# Mutating a minibinder against a DinB family protein

The target was a DinB family protein from Pseudomonadota: MNAKVYSAAATLPADALNAHRGAFFGSILGTLNHIVAGDTIWLQRYQGHPTTFFALAPMRDIATPTGLTHIYSDDLEVLREHRARLDAIIEALAAECSDDDLAQPVTYKSARGAFRKKFGSLLLHFFNHQTHHRGQVSTLLTQSGVDIGVTDLIVSIPDEP

The starting binder had 63 residues: GPSAPEILFDLYDKVENAKDPAEQQRYKEEFKRKLDAFVAAGDPQVSTIEKEDMLDFLALVLR

Predicted starting complex, target first:
């Protein structure tokens, strides 16, 4: 999914990627940076899990966002490499995570206070967040005349005999 | 008038740039109040997901 989005965005010049289009986070590139920033916050929070996941060790090399409009890169290809690093971490976490781990609580803080929530439920929120903002990027790309192909999961699910 | 994202980003900027703790706290509470109001009103650009995003980032300023 991320590869399709970044490949489609790569067909646009930098001016189009940065153009403010009325989206919540402004531009295509702004929204892509926001997704990376949001994922970083959550992956850092997951270190509050009772299990020390080896998959999360590389997060020590990933900068914490400094604010709402944090820009990891204004160069799409640099941002793509950053996105790929996060995707590798996420895939490794999913592979390392057991059913018992999914049932365990993660303790974390937000602007509303401290929370203790089931890890499996936080992972569902995490992927829903990505899907939501990828939908925003898809809309912006379509408005710019770029087709990113099939993004609806139901089309990708094979029919059962 | 200004859109919900424009209002929220302006308030967030004021939180970041506040000159003293009392001013920062005032903008922080206004930001949270506006977030709740936009969600309660069913604003098409401010879903529960945008609200939680904004709160996640606001926590960074409160460090």
């Amino acid at each position: 999914m991320n590869a399709k989005v970044y490949s489609a965005a790569a067909t646009l010049p930098a001016d189009a990627l940065n153009a403010h289009r009325g989206a919540f986070f402004g531009s295509i590139l702004g929204t892509l940076n926001h997704i990376v920033a949001g994922d970083t916050i959550w992956l850092q929070r997951y270190q509050g899990h009772p299990t020390t996941f080896f998959a999360l060790a590389p997060m020590r090399d990933i900068a914490t966002p400094t604010g709402l409009t944090h820009i990891y890169s204004d160069d799409l290809e640099v941002l793509r490499e950053h996105r790929a690093r996060l995707d590798a971490i996420i895939e490794a976490l999913a592979a390392e995570c057991s059913d018992d781990d999914l049932a365990q609580p993660v303790t974390y803080k937000s602007a509303r206070g401290a929370f203790r929530k089931k890890f499996g439920s936080l992972l569902l929120h995490f992927f829903n967040h990505q899907t939501h903002h990828r939908g925003q990027v898809s809309t912006l790309l379509t408005q710019s005349g770029v087709d990113i192909g099939v993004t609806d999961l139901i089309v990708s699910i094979p029919d059962e005999p | 008038g200004p859109s919900a994202p424009e209002i929220l980003f302006d308030l967030y900027d004021k939180v970041e740039n506040a000159k003293d703790p009392a001013e920062q706290q005032r903008y922080k509470e206004e930001f949270k109040r506006k977030l709740d109001a936009f969600v309660a009103a069913g604003d098409p650009q401010v879903s529960t997901i945008e609200k939680e995003d904004m709160l996640d980032f606001l926590a960074l300023v409160l460090r």

The site centered on target helices bearing His34, His129, His132 and His133, with Ile41, Trp42 and Arg45 nearby. Around them lay the Phe24 loop, the loop from Thr64 to Thr69, and an edge formed by Ser110, Ala111 and Arg112. The binder laid helix 3 across the center, while helix 1 met the two loops and helix 2 reached Ala111.

All structures and outcomes here came from computation, not from experiments. Each variant was made from and compared with the best design so far, called the reference.

## Helix 2 and the loop after it

K28L, in binder helix 2, strengthened predicted binding. Neither lysine nor leucine made a consistent target contact there, although binder Leu55 gained a backbone-to-backbone hydrogen bond with target Ala111. Leucine may have helped indirectly, by adjusting how the binder's helices sat together. This variant became the reference.

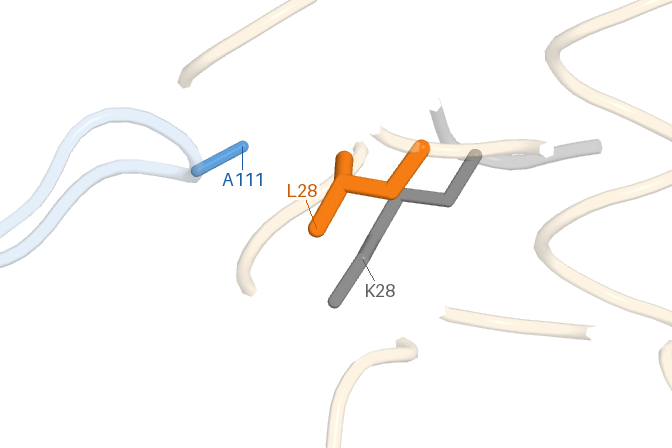
K28L near target Ala111, with the old side chain in gray, the new one in orange and the target in blue. In every panel, a dashed line is a polar contact in that particular model; the text follows the consensus of the predictions, so the two can differ.

With Q45N, in the loop before helix 3, predicted binding was weaker. Binder Gln45 had hydrogen-bonded to the backbone of target Gly22, whereas asparagine only grazed target Phe24. Being one methylene shorter, it probably could not reach the old partner. Binder Leu55 also lost its packing against target Ala111, and glutamine stayed.

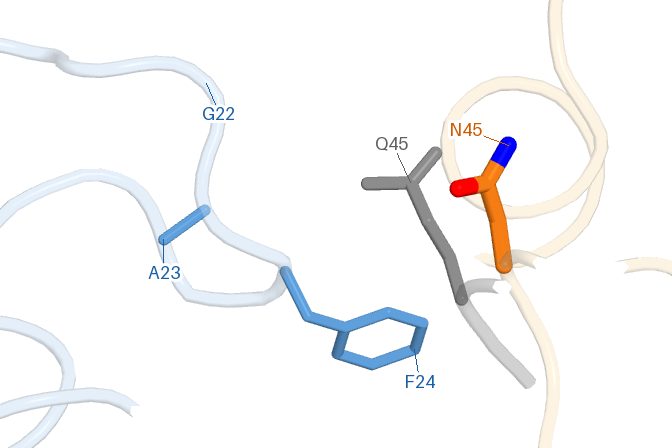
Q45N with target Gly22, Ala23 and Phe24.

V46L, next along the loop, weakened predicted binding and was dropped. Valine had made only marginal contact with target Phe24, yet with leucine the binder could not be placed reliably. The loop may have needed a compact, beta-branched residue, but the contacts did not settle this.

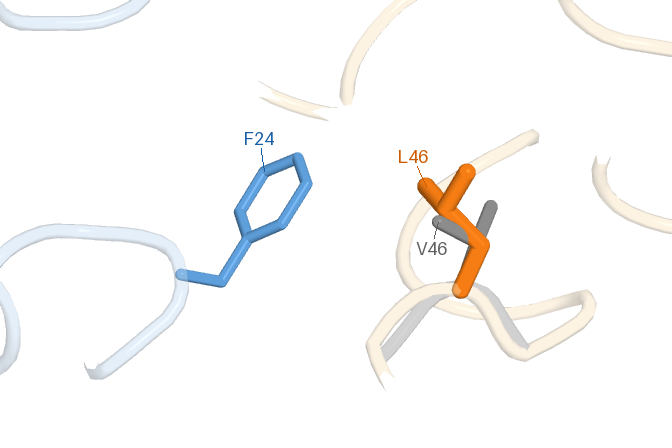
V46L beside target Phe24.

## Helix 3 at the histidines

Predicted binding became much weaker with I49K, near the start of helix 3. Binder Ile49 had rested against target His132 and His133, and the lysine variant had no trustworthy bound arrangement. Isoleucine offers a compact nonpolar surface to histidine rings, and a flexible chain ending in a charge that is costly to bury was plausibly a poor substitute. Ile49 was retained.

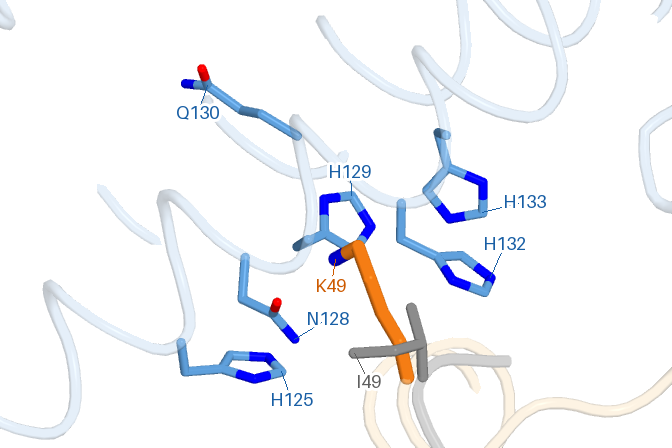
I49K laid onto the earlier design's pose, with target His125, Asn128, His129, Gln130, His132 and His133.

E50I, one residue further on, left predicted binding about the same. The glutamate had lain against target Phe24 and His132 and hydrogen-bonded to His132 and Gln136, while isoleucine kept only the Phe24 contact. New packing elsewhere may have offset the loss: binder Leu8, Tyr12 and Asp53 met target Phe24, Gly67 and His129, respectively. The reference kept Glu50.

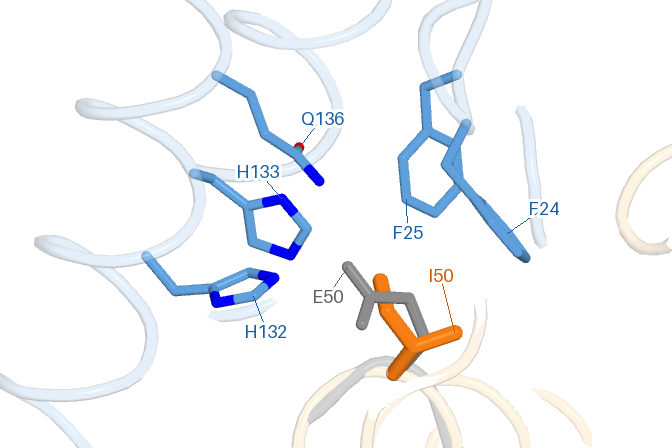
E50I among target Phe24, Phe25, His132, His133 and Gln136.

## The edge at Ala111 and Arg112

K32F, in helix 2, gave stronger predicted binding. Lysine's hydrogen bond to the backbone of target Ala111 was replaced by a phenyl ring lying against Ala111 and Arg112. An exposed hydrogen bond competes with water, so covering the alanine and part of the long arginine side chain was probably worth more. Phe32 was carried forward.

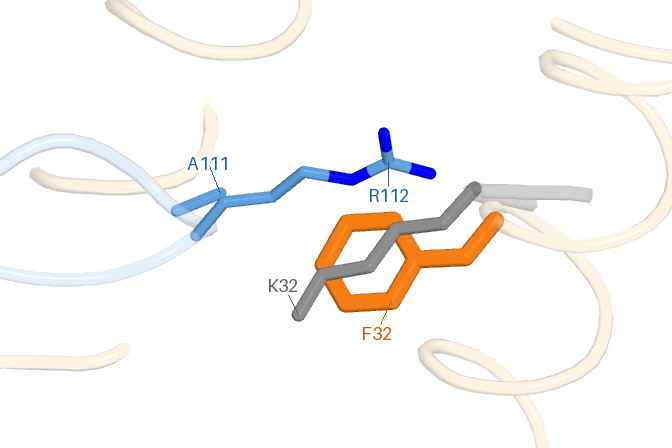
K32F with target Ala111 and Arg112.

The next variant combined E16K in helix 1 with K51Y and L58A in helix 3, and its predicted binding was much stronger. Binder position 16 stayed peripheral, brushing target Thr66 as glutamate and both Thr66 and Gly67 as lysine. Binder Lys51 had lacked a regular partner, but tyrosine hydrogen-bonded to target Arg112. Shortening binder Leu58 reduced its packing with target Ala111 to a light touch.

Other contacts shifted too. Binder Leu8, Tyr12 and Ile49 gained packing with target Phe24, Gly67 and His129, respectively, while binder Leu55, Asp56 and Phe57 lost theirs with target Ala111, Arg45 and Pro65. The tyrosine bond and a resettling of the helices were both plausible contributors, but no mutation was tested alone. All three entered the reference.

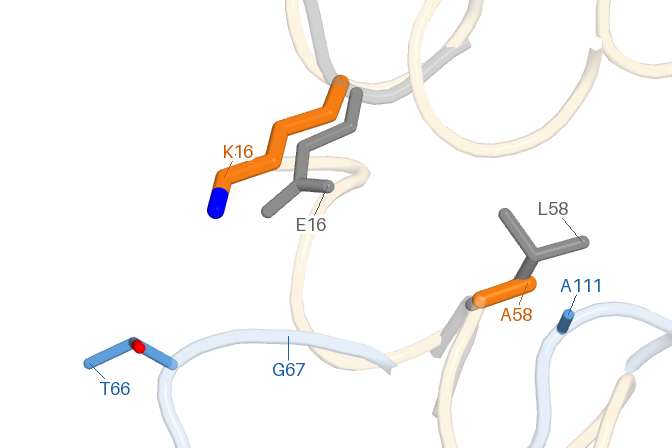
E16K and L58A with target Thr66, Gly67 and Ala111.

## Helices 1 and 2 on the flanks of the site

Together, F9H in helix 1, D36E in helix 2 and Q45N in the loop weakened predicted binding. Binder Phe9 had nestled among target Phe24, Phe25, Leu68 and Thr69. The more polar histidine added a hydrogen bond to the Phe24 backbone but lost Phe25 and Thr69. Binder Asp36 had a salt bridge to target Arg112, which glutamate preserved, while Asn45 again lacked the bond to target Gly22.

Elsewhere, binder Asp56 gained packing with target Ile41, Trp42 and Arg45, and binder Ile49 lost target His133. Since Q45N had already been unfavorable alone, the decline could not be pinned on His9. None of these mutations was kept.

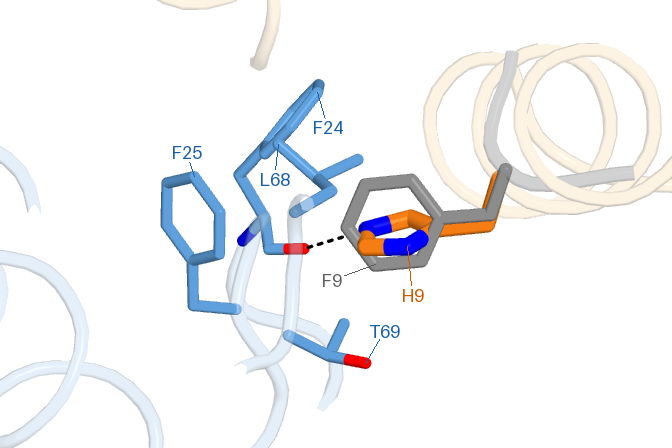
F9H with target Phe24, Phe25, Leu68 and Thr69.

When F9H and D36E came with L35G in helix 2, predicted binding was much weaker. Binder His9 made the same trade as before, and Glu36 kept the salt bridge. Position 35 had no lasting target contact with either residue, but glycine tends to destabilize helices and may have loosened the fold. Binder Leu8 lost target Phe24, and Ile49 lost target His129 and His133, although Asp56 and Phe57 regained packing with target Arg45 and Pro65. The reference stood.

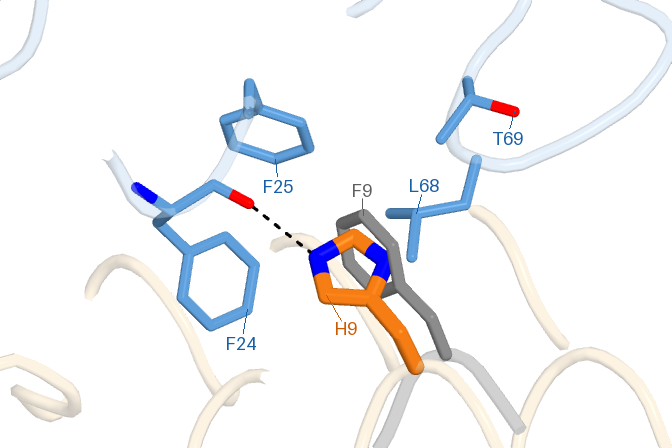
F9H in the variant with L35G and D36E, shown with target Phe24, Phe25, Leu68 and Thr69.

D36E on its own made predicted binding weaker. Both acids paired with target Arg112, so the contacts did not explain the difference. The longer side chain may have paid more to hold the same bridge. Asp36 stayed, and the result suggested that D36E had contributed to both preceding losses.

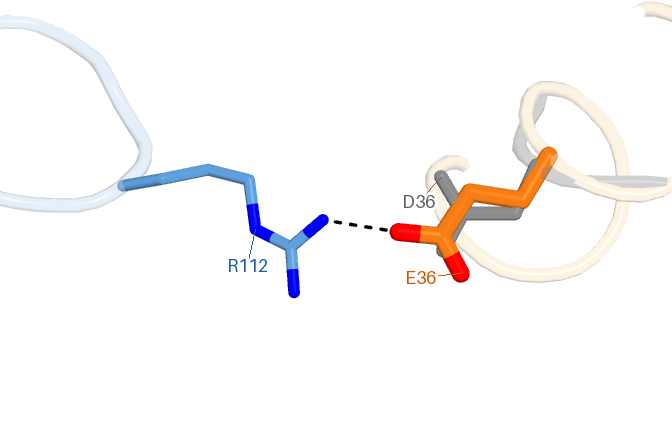
D36E beside target Arg112.

Combining F9H with the helix 2 mutations F31L and L35G led to weaker predicted binding. This time binder His9 kept target Phe24, Phe25 and Leu68 and bonded to the Phe24 backbone, losing only Thr69. Binder positions 31 and 35 had no consistent target partner before or after, so shrinking them may have disturbed internal packing.

Binder Leu8, Gln45 and Ile49 lost contacts with target Phe24, Gly22 and His129, while binder Leu55, Asp56 and Phe57 recovered packing with target Ala111, Arg45 and Pro65. The mutations' effects could not be separated, and the variant was set aside.

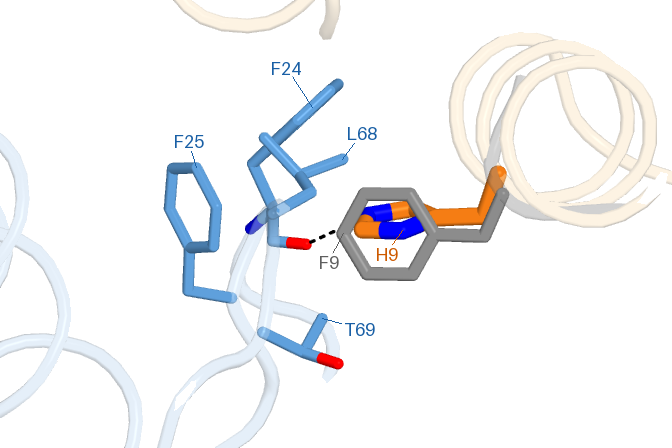
F9H in the variant with F31L and L35G, shown with target Phe24, Phe25, Leu68 and Thr69.

V15I, in helix 1, made no appreciable difference to predicted binding. Neither residue engaged the target steadily, and the binder apparently had room for a slightly larger side chain of the same kind. Val15 remained.

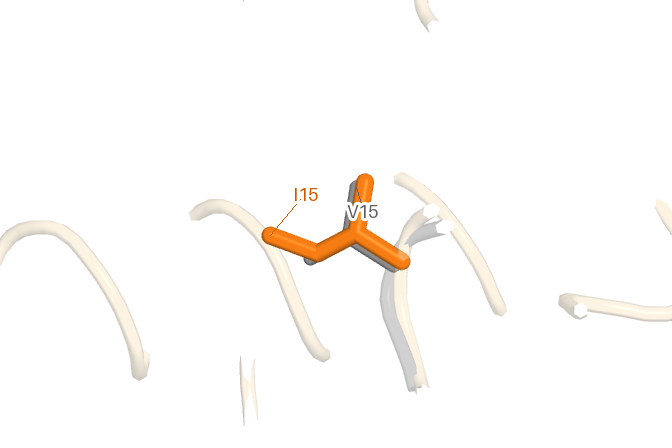
V15I, with no target residue close enough to be drawn.

For K16Y, at the neighboring position, predicted binding came out weaker. Lysine had skimmed target Thr66 and Gly67, and tyrosine skimmed only Thr66. Such faint contacts explained little, though the ring may have added exposed bulk without finding a surface to cover. The reference kept Lys16.

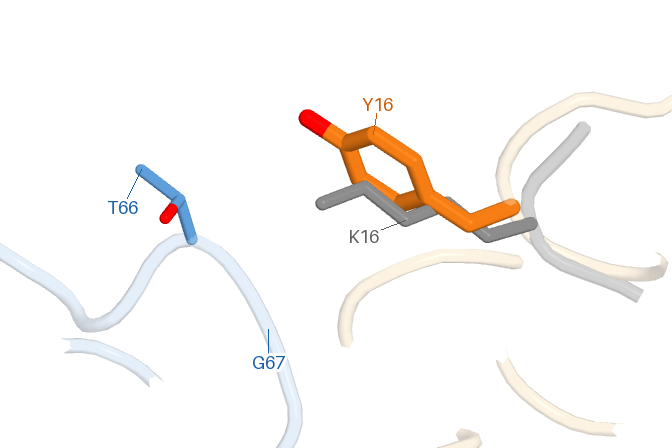
K16Y near target Thr66 and Gly67.

## Helix 3 against the His34 helix

L60A, late in helix 3, greatly weakened predicted binding. Binder Leu60 had fitted against target Ile41 and Pro65, whereas alanine made only glancing contact with Pro65, Thr66 and Gly67. Binder Phe57 picked up Pro65, but that evidently did not compensate. This nonpolar patch seemed to need leucine's reach, and Leu60 stayed.

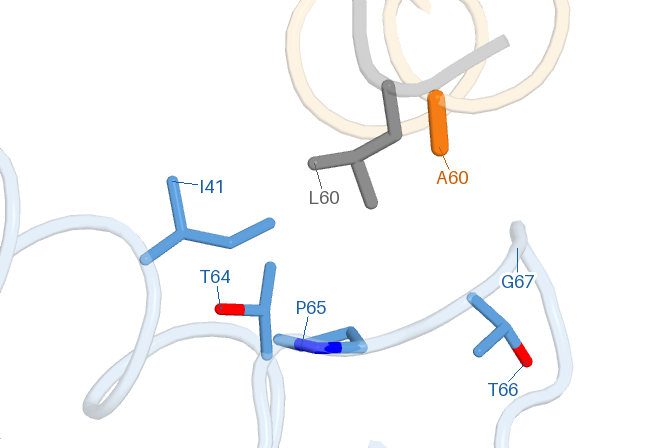
L60A with target Ile41, Thr64, Pro65, Thr66 and Gly67.

F57W, one turn earlier, also produced much weaker predicted binding. Binder Phe57 had sat between His34, Ala37, Gly38 and Ile41 on a target helix and Gly67 and Leu68 on the adjacent loop. Tryptophan lost Gly38 and Ile41 and gained Pro65. Glycine leaves a shallow hollow in a helix surface, which probably suited the smaller ring.

The hydrogen bonds from binder Leu55 to target Ala111 and from binder Asp56 to target Trp42 disappeared as well, while binder Asp53 gained target Phe25. That pattern suggested that the indole had shifted helix 3. Phe57 was retained.

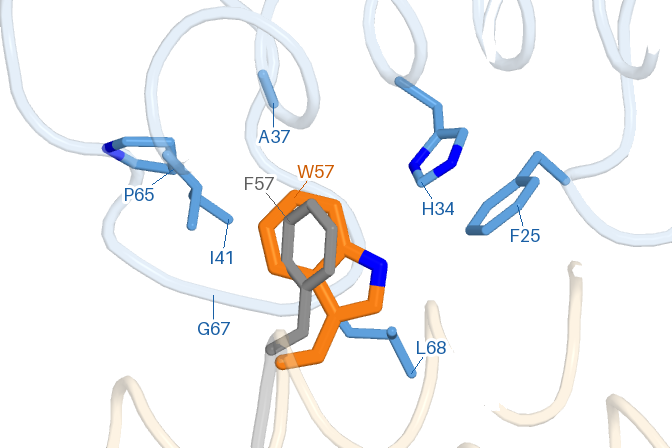
F57W among target Phe25, His34, Ala37, Ile41, Pro65, Gly67 and Leu68.

With V46F in the loop plus D53W and L60S in helix 3, predicted binding was far weaker. No dependable model of the complex emerged, so the new contacts were unknown. Binder Asp53 had hydrogen-bonded to target His34, His129 and His133, a network that a bulky indole could hardly reproduce. However, the variant also removed Leu60 from target Ile41 and Pro65 and replaced Val46 beside target Phe24. Both positions had already proved sensitive, so D53W could not take the blame alone. The variant was discarded.

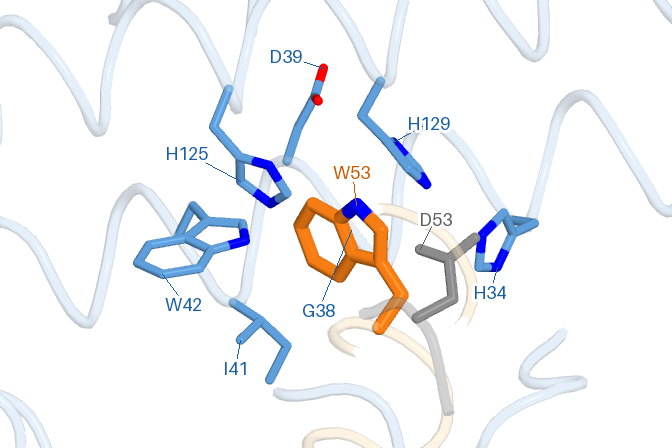
D53W with target His34, Gly38, Asp39, Ile41, Trp42, His125 and His129.

## The whole interface

The best design carried E16K, K28L, K32F, K51Y and L58A. Its interface was modelled with confidence, and its predicted binding was much stronger than that of the starting binder.

Its sequence was: GPSAPEILFDLYDKVKNAKDPAEQQRYLEEFFRKLDAFVAAGDPQVSTIEYEDMLDFAALVLR

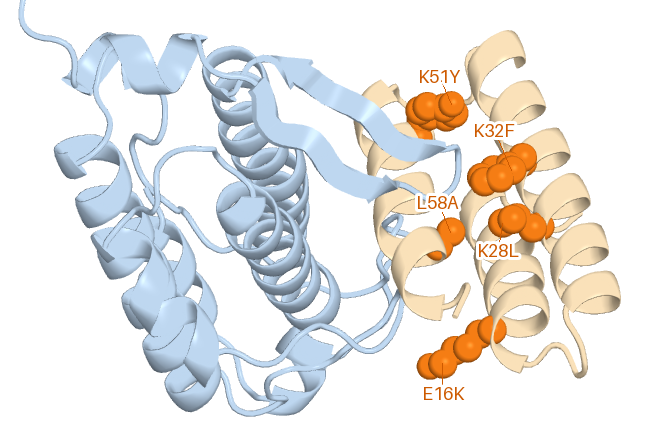
The final complex, with the target in pale blue, the binder in pale orange and the side chains that differ from the start as orange spheres.

At the center, the predictions favored a binder helix with closely fitted nonpolar side chains: Ile49 against the target histidines, Phe57 over target Gly38, and Leu60 on target Ile41 and Pro65. Between these, binder Asp53 bonded to the histidines and Asp56 to target Trp42 and Arg45, although neither acid was tested alone. Binder position 50 accepted either glutamate or isoleucine.

On the flanks, the favored design surrounded target Arg112 with an aromatic ring at binder position 32, a short acid at 36 and a tyrosine at 51, the last supported only in combination with Lys16 and Ala58. It kept binder Phe9 and Tyr12 against the target loops, Gln45 within reach of target Gly22, and leucine at binder position 28, outside the direct contacts.

The changes to avoid in the binder, according to the predictions, were lysine at 49, a larger ring at 57, a small residue at 60, tyrosine at 16, and the combinations containing His9 or Gly35. Even the conservative D36E, Q45N and V46L were disfavored, so side-chain length and shape appeared to matter along with chemical class.